# Side-chain swaps in a minibinder against a Lentisphaera araneosa globin domain

The surface covered by the binder combined a short strand near the target's N-terminus with a helical face, hydrophobic in the middle and bordered by charged side chains. The target was a globin domain-containing protein from Lentisphaera araneosa, possibly represented by just one domain, and the binder had 89 residues.

Target sequence: MNEIDFNKLFNDSYEYIQNHSDEFYDCFYQHFIESSPKIGEKFTGVNLENQKLMLQQAISHTIGFFVTKTASPYILNIAKQHQNLGVSDEMYELFMTSLIFTLEKQYPHYTAECGLAWRIFMSPALELMKHINDV

Starting binder sequence: MKMSLVEFVKFLLELAIETFLPEKFREYYRKLLKKVEEGSKNKKPKDLAREIKEEVKKGKRSKDFNENLREVLEIEKKNPNATATIDRR

Folding the sequences together gives this model.
């Protein structure tokens, strides 16, 4: 493989997720909630169907931040809510790990470069959220 | 637009500098960008990649951006002729 098209890698895998969203997000949340007792505690009593919809929206805004270099009001509000809830850098890292794990498990064309595409596209928003109070 | 992997490392460093981060994190990536720019003029890509990989291992400024850099440099090690494309639009 001599050319790595990160947009294609991301877009094809994202399209796969959108076409298999229930299975993808069920697996994602199972892995994410089980990855840490602190995360599991934050999801006690939470309606996971609502969480699937919110995550789909969050991913869209995260991609938007990568493209526009401008944090939406949505991302800024989420970042502040997470700080108030005590969401740690480790929890953001486990979020990415669970996302990549699920993609690797379910996306038939997954490659290491596909996982890297997601990390590149998501990293600006995740870093902003981790450091929102330093603005 | 197709980039060499070294050019793609420069893209990722510019992304880190443009992204909202604490100023001391951005200063770290600016210093690293200068090192890549100077090294690209007078070092083989493999030697430059090794040096940057060592700097990234030591840097604890941003796990996300440092991991991105580390993974690109592993690709360069395994396939030094690989090119990358990414469009931010």
């Amino acid at each position: 493989m001599n050319e790595i098209d990160f947009n294609k890698l991301f877009n094809d895998s994202y399209e796969y997720i959108q076409n298999h969203s229930d299975e993808f997000y069920d697996c994602f949340y199972q892995h994410f909630i089980e990855s840490s007792p602190k995360i599991g505690e934050k999801f006690t009593g939470v309606n996971l169907e609502n969480q699937k919809l919110m995550l789909q929206q969050a991913i869209s805004h995260t991609i938007g931040f990568f493209v526009t270099k401008t944090a939406s009001p949505y991302i800024l509000n989420i970042a502040k809510q997470h700080q108030n809830l005590g969401v740690s850098d480790e929890m953001y890292e486990l979020f990415m790990t669970s996302l990549i794990f699920t993609l690797e498990k379910q996306y038939p064309h997954y490659t290491a470069e596909c996982g890297l595409a997601w990390r590149i596209f998501m990293s600006p928003a995740l870093e902003l959220m981790k450091h929102i109070n330093d603005v | 637009m197709k980039m060499s992997l070294v050019e793609f490392v420069k893209f990722l460093l510019e992304l880190a500098i443009e992204t909202f981060l604490p100023e001391k994190f951005r200063e770290y990536y600016r210093k690293l960008l200068k090192k890549v720019e100077e090294g690209s003029k007078n070092k083989k890509p493999k030697d430059l990649a090794r040096e940057i990989k060592e700097e990234v291992k030591k840097g604890k400024r941003s796990k996300d951006f440092n991991e991105n850099l580390r993974e690109v440099l592993e690709i360069e090690k395994k396939n030094p002729n690989a090119t990358a494309t990414i469009d931010r639009r």

All structures and outcomes were computed, and none was confirmed by experiment. Each variant was made from, and compared with, the working design, meaning the best one up to that point.

## Helix 4 and the flanking loops

D64K/N79W was a far poorer predicted binder and was discarded. Binder D64 had formed a salt bridge with target K130 while lying close to the like-charged E127, and binder N79 had hydrogen-bonded to the backbone of target M1. The variant could not be placed reliably on the target. Lysine may have been repelled by K130, or tryptophan may have been too bulky for its loop, but the two effects could not be separated.

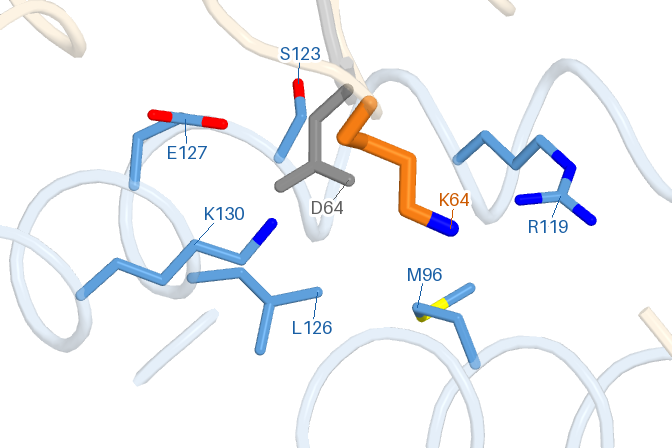
D64K laid onto the earlier design's pose near target R119, E127 and K130, with the old side chain gray, the new one orange and target residues blue. Here and below, any dashes link polar atoms that lie close in one sampled model; some don't hold up in repeat predictions, and the text doesn't count them.

With E67P, computed binding went down, and the pose became uncertain. Binder E67, in helix 4, had only grazed target R119, so there was little direct contact to lose. Proline cannot donate a helical backbone hydrogen bond and probably distorted a helix that carried several other interface residues. Glutamate was retained.

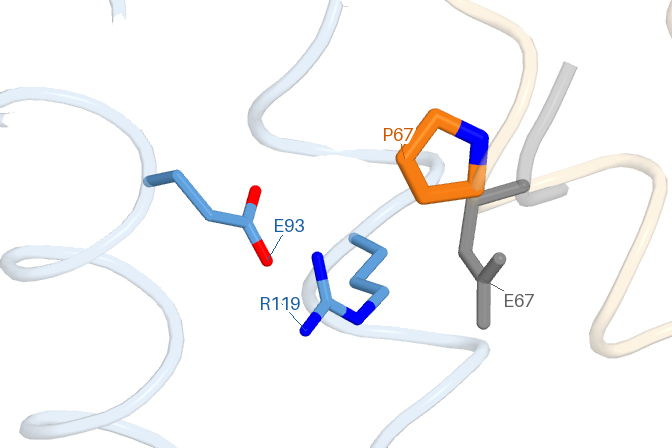
E67P with target E93 and R119.

F25Y/A82N was predicted to be severely damaging and was dropped. Binder F25, in helix 2, had rested against target H131, while binder A82, in the loop before strand 2, had lightly brushed target M1, N2 and I4. Both swaps added polar groups that may have lacked partners, although without a trustworthy pose neither could be singled out.

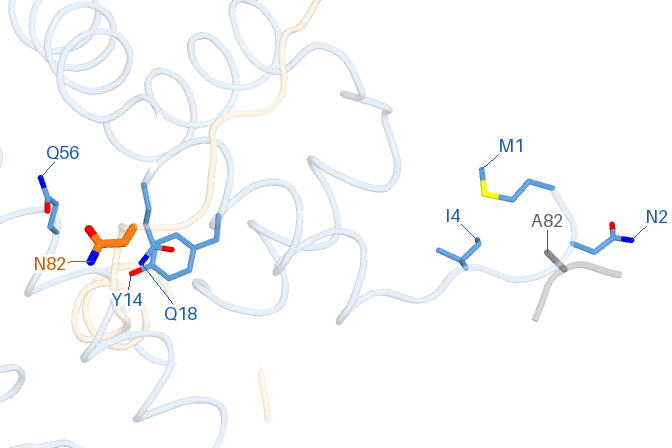
A82N laid onto the earlier design's pose near target M1, N2 and I4.

## Helix 1, the following loop and nearby contacts

L12M/F20L was expected to reduce affinity and was not kept. Binder L12, in helix 1, had contacted target I120, and binder F20, in the following loop, had lain against target L128 and V135. No dependable pose emerged. Both replacements were hydrophobic, which suggested that shape or size also mattered at one or both positions.

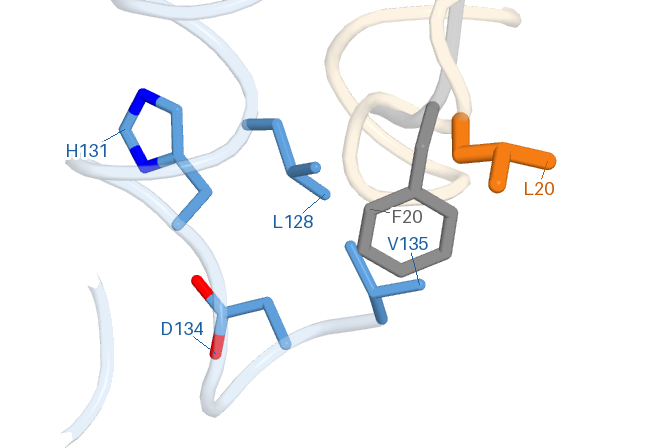
F20L with target L128, H131, D134 and V135.

L21Y was a better predicted binder and became the working design. The leucine in this binder loop had lain against the acidic target E127, whereas tyrosine reached the nonpolar L128, plausibly a more suitable partner for a ring. Elsewhere, binder F11 met target F66, binder N68 gained a hydrogen bond to target R119, and binder D64 no longer sat close to the like charge of target E127. These shifts may have shared in the gain.

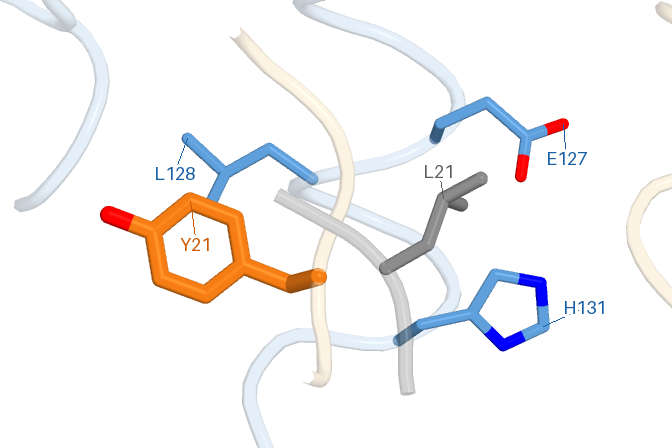
L21Y with target E127, L128 and H131.

Computed binding fell with E18A/F65L, which was set aside. Binder E18, in helix 1, had contacted target K69, which alanine scarcely reached. Binder F65, in helix 4, had leaned on target S123, whereas leucine only skimmed target E127. Binder D64 also returned to the vicinity of E127. Both smaller side chains gave up contact, so either could have contributed.

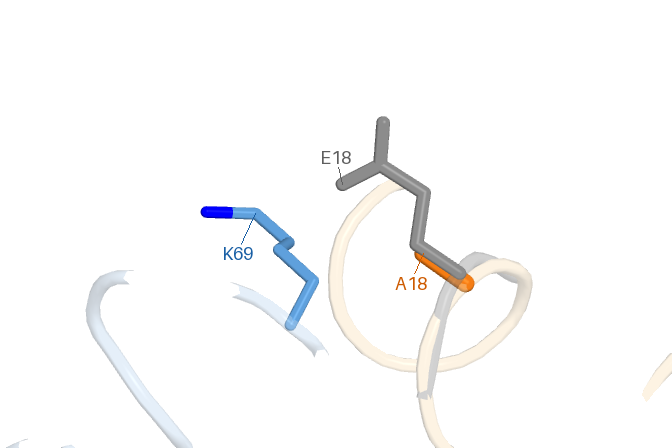
E18A with target K69.

T19A was expected to reduce affinity sharply, and threonine stayed. At the end of binder helix 1, T19 had fitted against target F65, K69 and P124. Alanine still met F65 and P124 but lost K69, and more distant contacts also disappeared, including that of binder I86 with target F6. The branched threonine seemed to fill a niche that helped seat the whole binder.

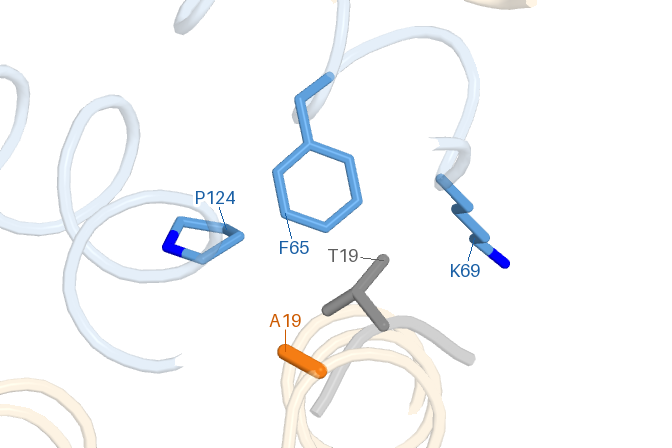
T19A with target F65, K69 and P124.

F8H/A84E made a much poorer predicted binder, with no reliable pose, and was rejected. Binder F8, in helix 1, had covered target F6 and I120, and binder A84, in strand 2, had also met F6. The swaps brought a polar ring and a negative charge to the same hydrophobic patch, where either would probably be costly to bury.

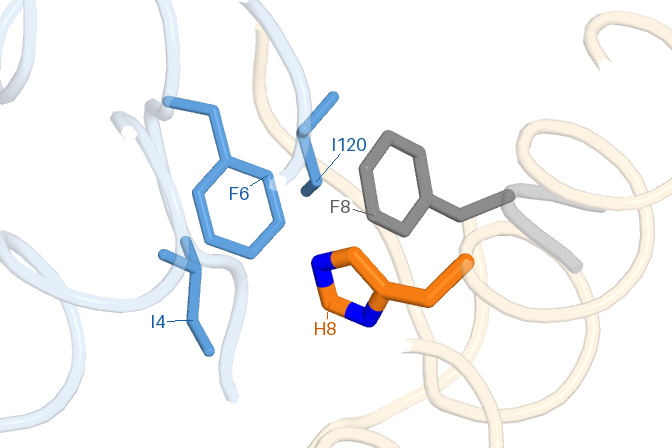
F8H with target I4, F6 and I120.

L15Y was predicted to be tolerated, with essentially no change. Binder L15, in helix 1, had contacted target F66, K69 and P124. Tyrosine preserved these contacts and hydrogen-bonded to the backbone of target F65 and F66. However, binder F11, T19 and F65 lost contact with target F66, P124 and S123, respectively, which may have offset the new bonds. The working design kept leucine.

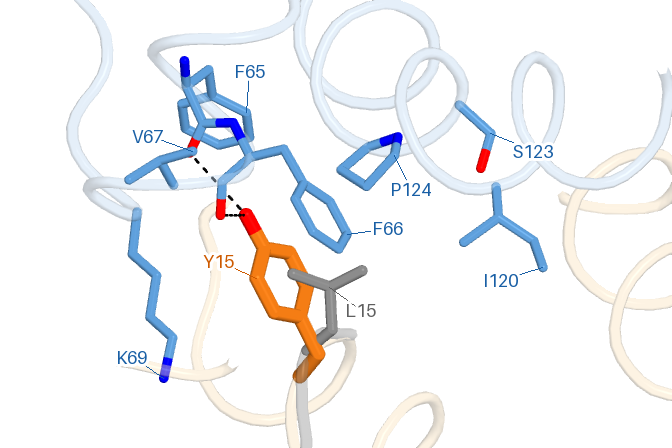
L15Y with target F65, F66, K69 and P124.

## Strand 2 and helix 4

T83K/D87S was predicted to be advantageous, and both swaps were carried forward. In binder strand 2, lysine maintained threonine's backbone hydrogen bonds with target N2 and I4, as might be expected of pairing that relies on the main chain. In the loop beyond, binder D87 had been only marginally in contact with target N7, whereas serine made a backbone hydrogen bond to it. Binder F20 also gained contact with target P124. The pair made the binder more positive, a possible advantage against an acidic target, but neither swap was tested alone.

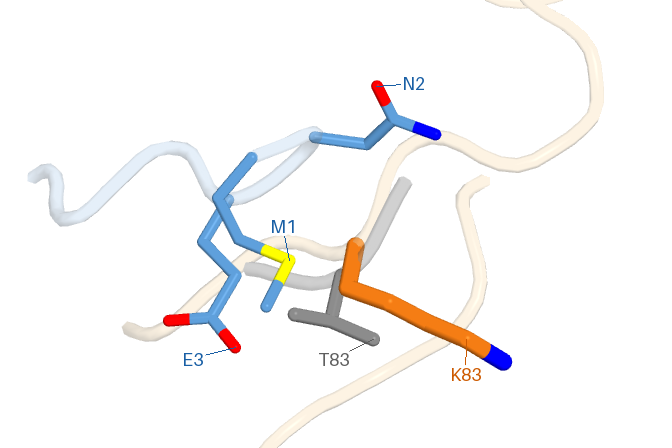
T83K with target M1, N2 and E3.

Computed binding went up with E76L, which joined the working design. Neither glutamate nor leucine at this helix 4 position made persistent contact with the target, so direct contacts did not explain the gain. Leucine may have steadied the binder's fold. Elsewhere, binder T85 extended its backbone pairing to target N7, and binder R88 moved away from the like charge of target K69, although the salt bridge between K69 and binder E18 was lost.

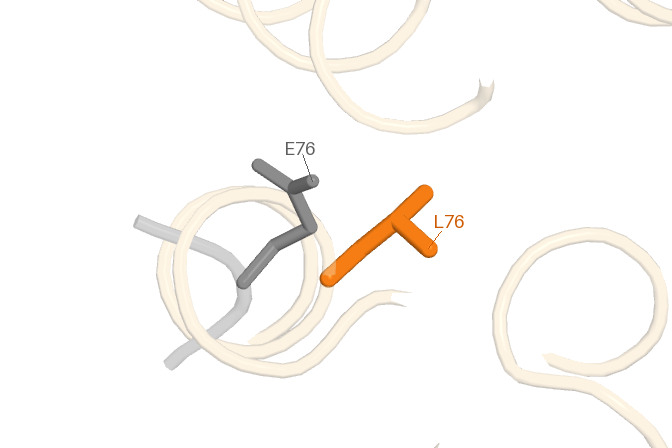
E76L, with no target residue close enough to be drawn.

F65E was predicted to be highly damaging and left the pose undetermined, so phenylalanine remained. The ring of binder F65 had lain against target S123. Glutamate removed that broad nonpolar surface and probably put a negative charge near target E127. Together with the earlier variant containing F65L, this suggested a preference for a large, uncharged side chain.

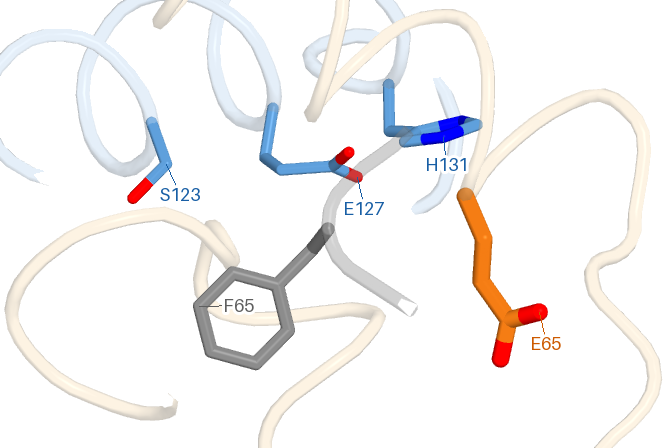
F65E laid onto the earlier design's pose near target S123, E127 and H131.

## Around target F6, V67 and I120

F8M/L12F lowered computed binding substantially and was not adopted. In binder helix 1, methionine at position 8 lost target I120 and hardly reached target F6, both of which phenylalanine had covered. The new ring at position 12 contacted I120, as leucine had. Backbone pairing between binder T85 and target N7 was also lost. Moving the ring a turn along the helix apparently failed to reproduce the fit, though crowding at position 12 could also have contributed.

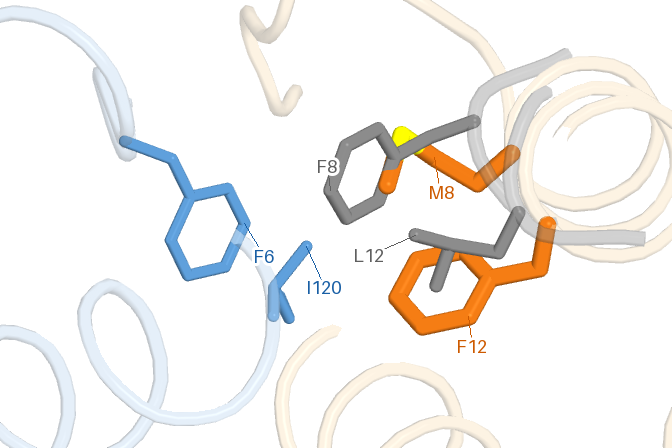
F8M/L12F with target F6 and I120.

N68G/S87P was expected to enhance affinity and became the working design. Binder N68, in helix 4, had contacted target L116 and hydrogen-bonded to R119, whereas glycine made only glancing contact with these and I120. Binder S87 had by then retained little contact with target N7, but proline nestled against target N7, V67 and F121. Binder R61 also gained a hydrogen bond to target H131, and binder E18 regained its salt bridge with target K69. Proline's nonpolar ring plausibly suited its site, and glycine may have let the helix settle closer, but their separate contributions were unknown.

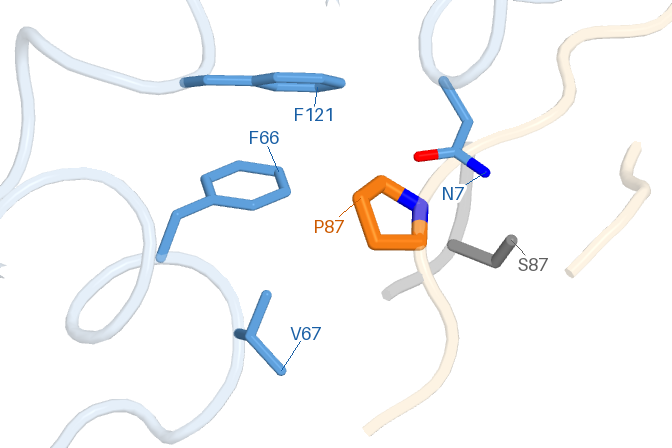
S87P with target N7, F66, V67 and F121.

F8Y was a far poorer predicted binder and was discarded. Tyrosine contacted target F6 and I120 just as binder F8 had, so those contacts did not explain the drop. Its hydroxyl may have been crowded or buried without a partner. Consistent with a wider shift, binder F65 lost target P124, and binder T85 lost its pairing with target N7. This single swap supported a close fit for phenylalanine, in agreement with the paired swaps involving F8H and F8M.

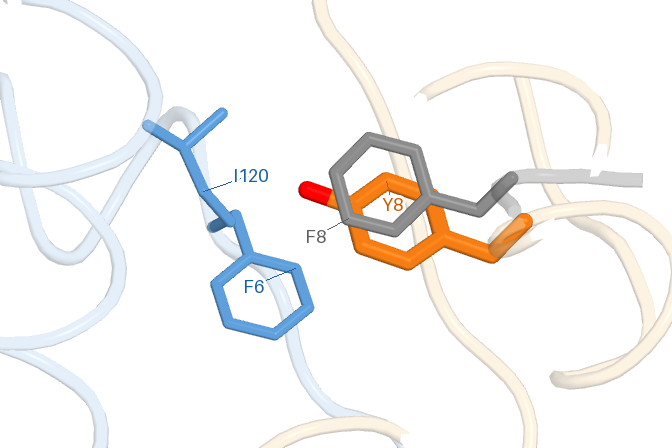
F8Y with target F6 and I120.

With R89F, computed binding stayed about level, and arginine was retained. Binder R89, at the C-terminus, had only brushed target V67. Phenylalanine made fuller contact with it, while binder S62 lost a backbone hydrogen bond to target E127. Extra hydrophobic contact at a probably mobile chain end seemed to be worth little.

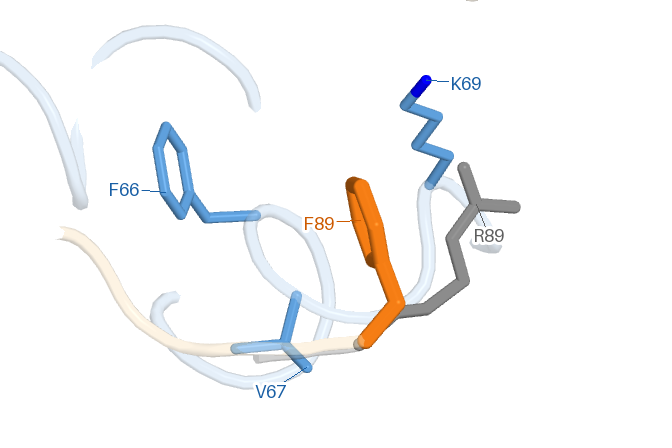
R89F with target F66, V67 and K69.

## The resulting interface

The best design carried L21Y/N68G/E76L/T83K/D87P, with position 87 reached by way of serine. It was a far better predicted binder than the starting design, and its interface was modelled with confidence.

Final binder sequence: MKMSLVEFVKFLLELAIETFYPEKFREYYRKLLKKVEEGSKNKKPKDLAREIKEEVKKGKRSKDFNEGLREVLEILKKNPNAKATIPRR

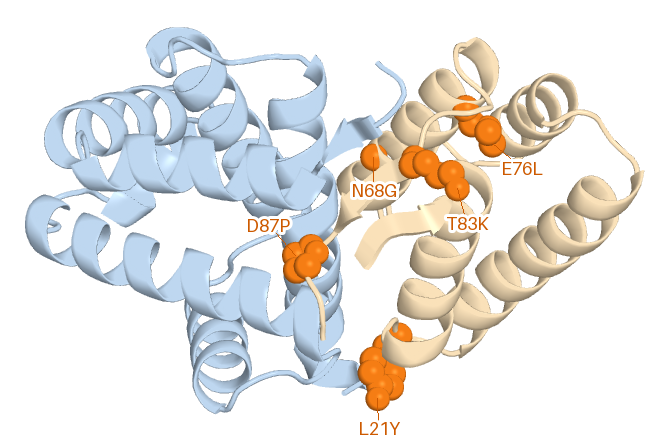
The whole final complex, with the target pale blue, the binder pale orange and side chains that differ from the start as orange spheres.

The predictions favored closely fitted nonpolar side chains on the target's hydrophobic surface. These were phenylalanine at binder position 8 against target F6 and I120, and a large uncharged residue at binder position 65 beside target S123 and P124. Threonine was preferred to alanine at binder position 19, against target F65 and K69, and tyrosine to leucine at binder position 21, against target L128. Binder position 15 accepted leucine or tyrosine.

Along the target's N-terminal strand, the favored design paired backbone to backbone through binder residues 83 to 85 and placed a proline against target V67 and F121, although that proline was tested only alongside G68. At the rim, binder E18 formed a salt bridge with target K69, and binder D64 and E71 did so with target R119. Away from the interface, leucine was favored over glutamate at binder position 76.

The predictions argued against polar groups at the target F6 and I120 patch, a negative charge at binder position 65, trimming binder T19, and proline at position 67 within helix 4. Added contacts alone did not ensure better predicted binding.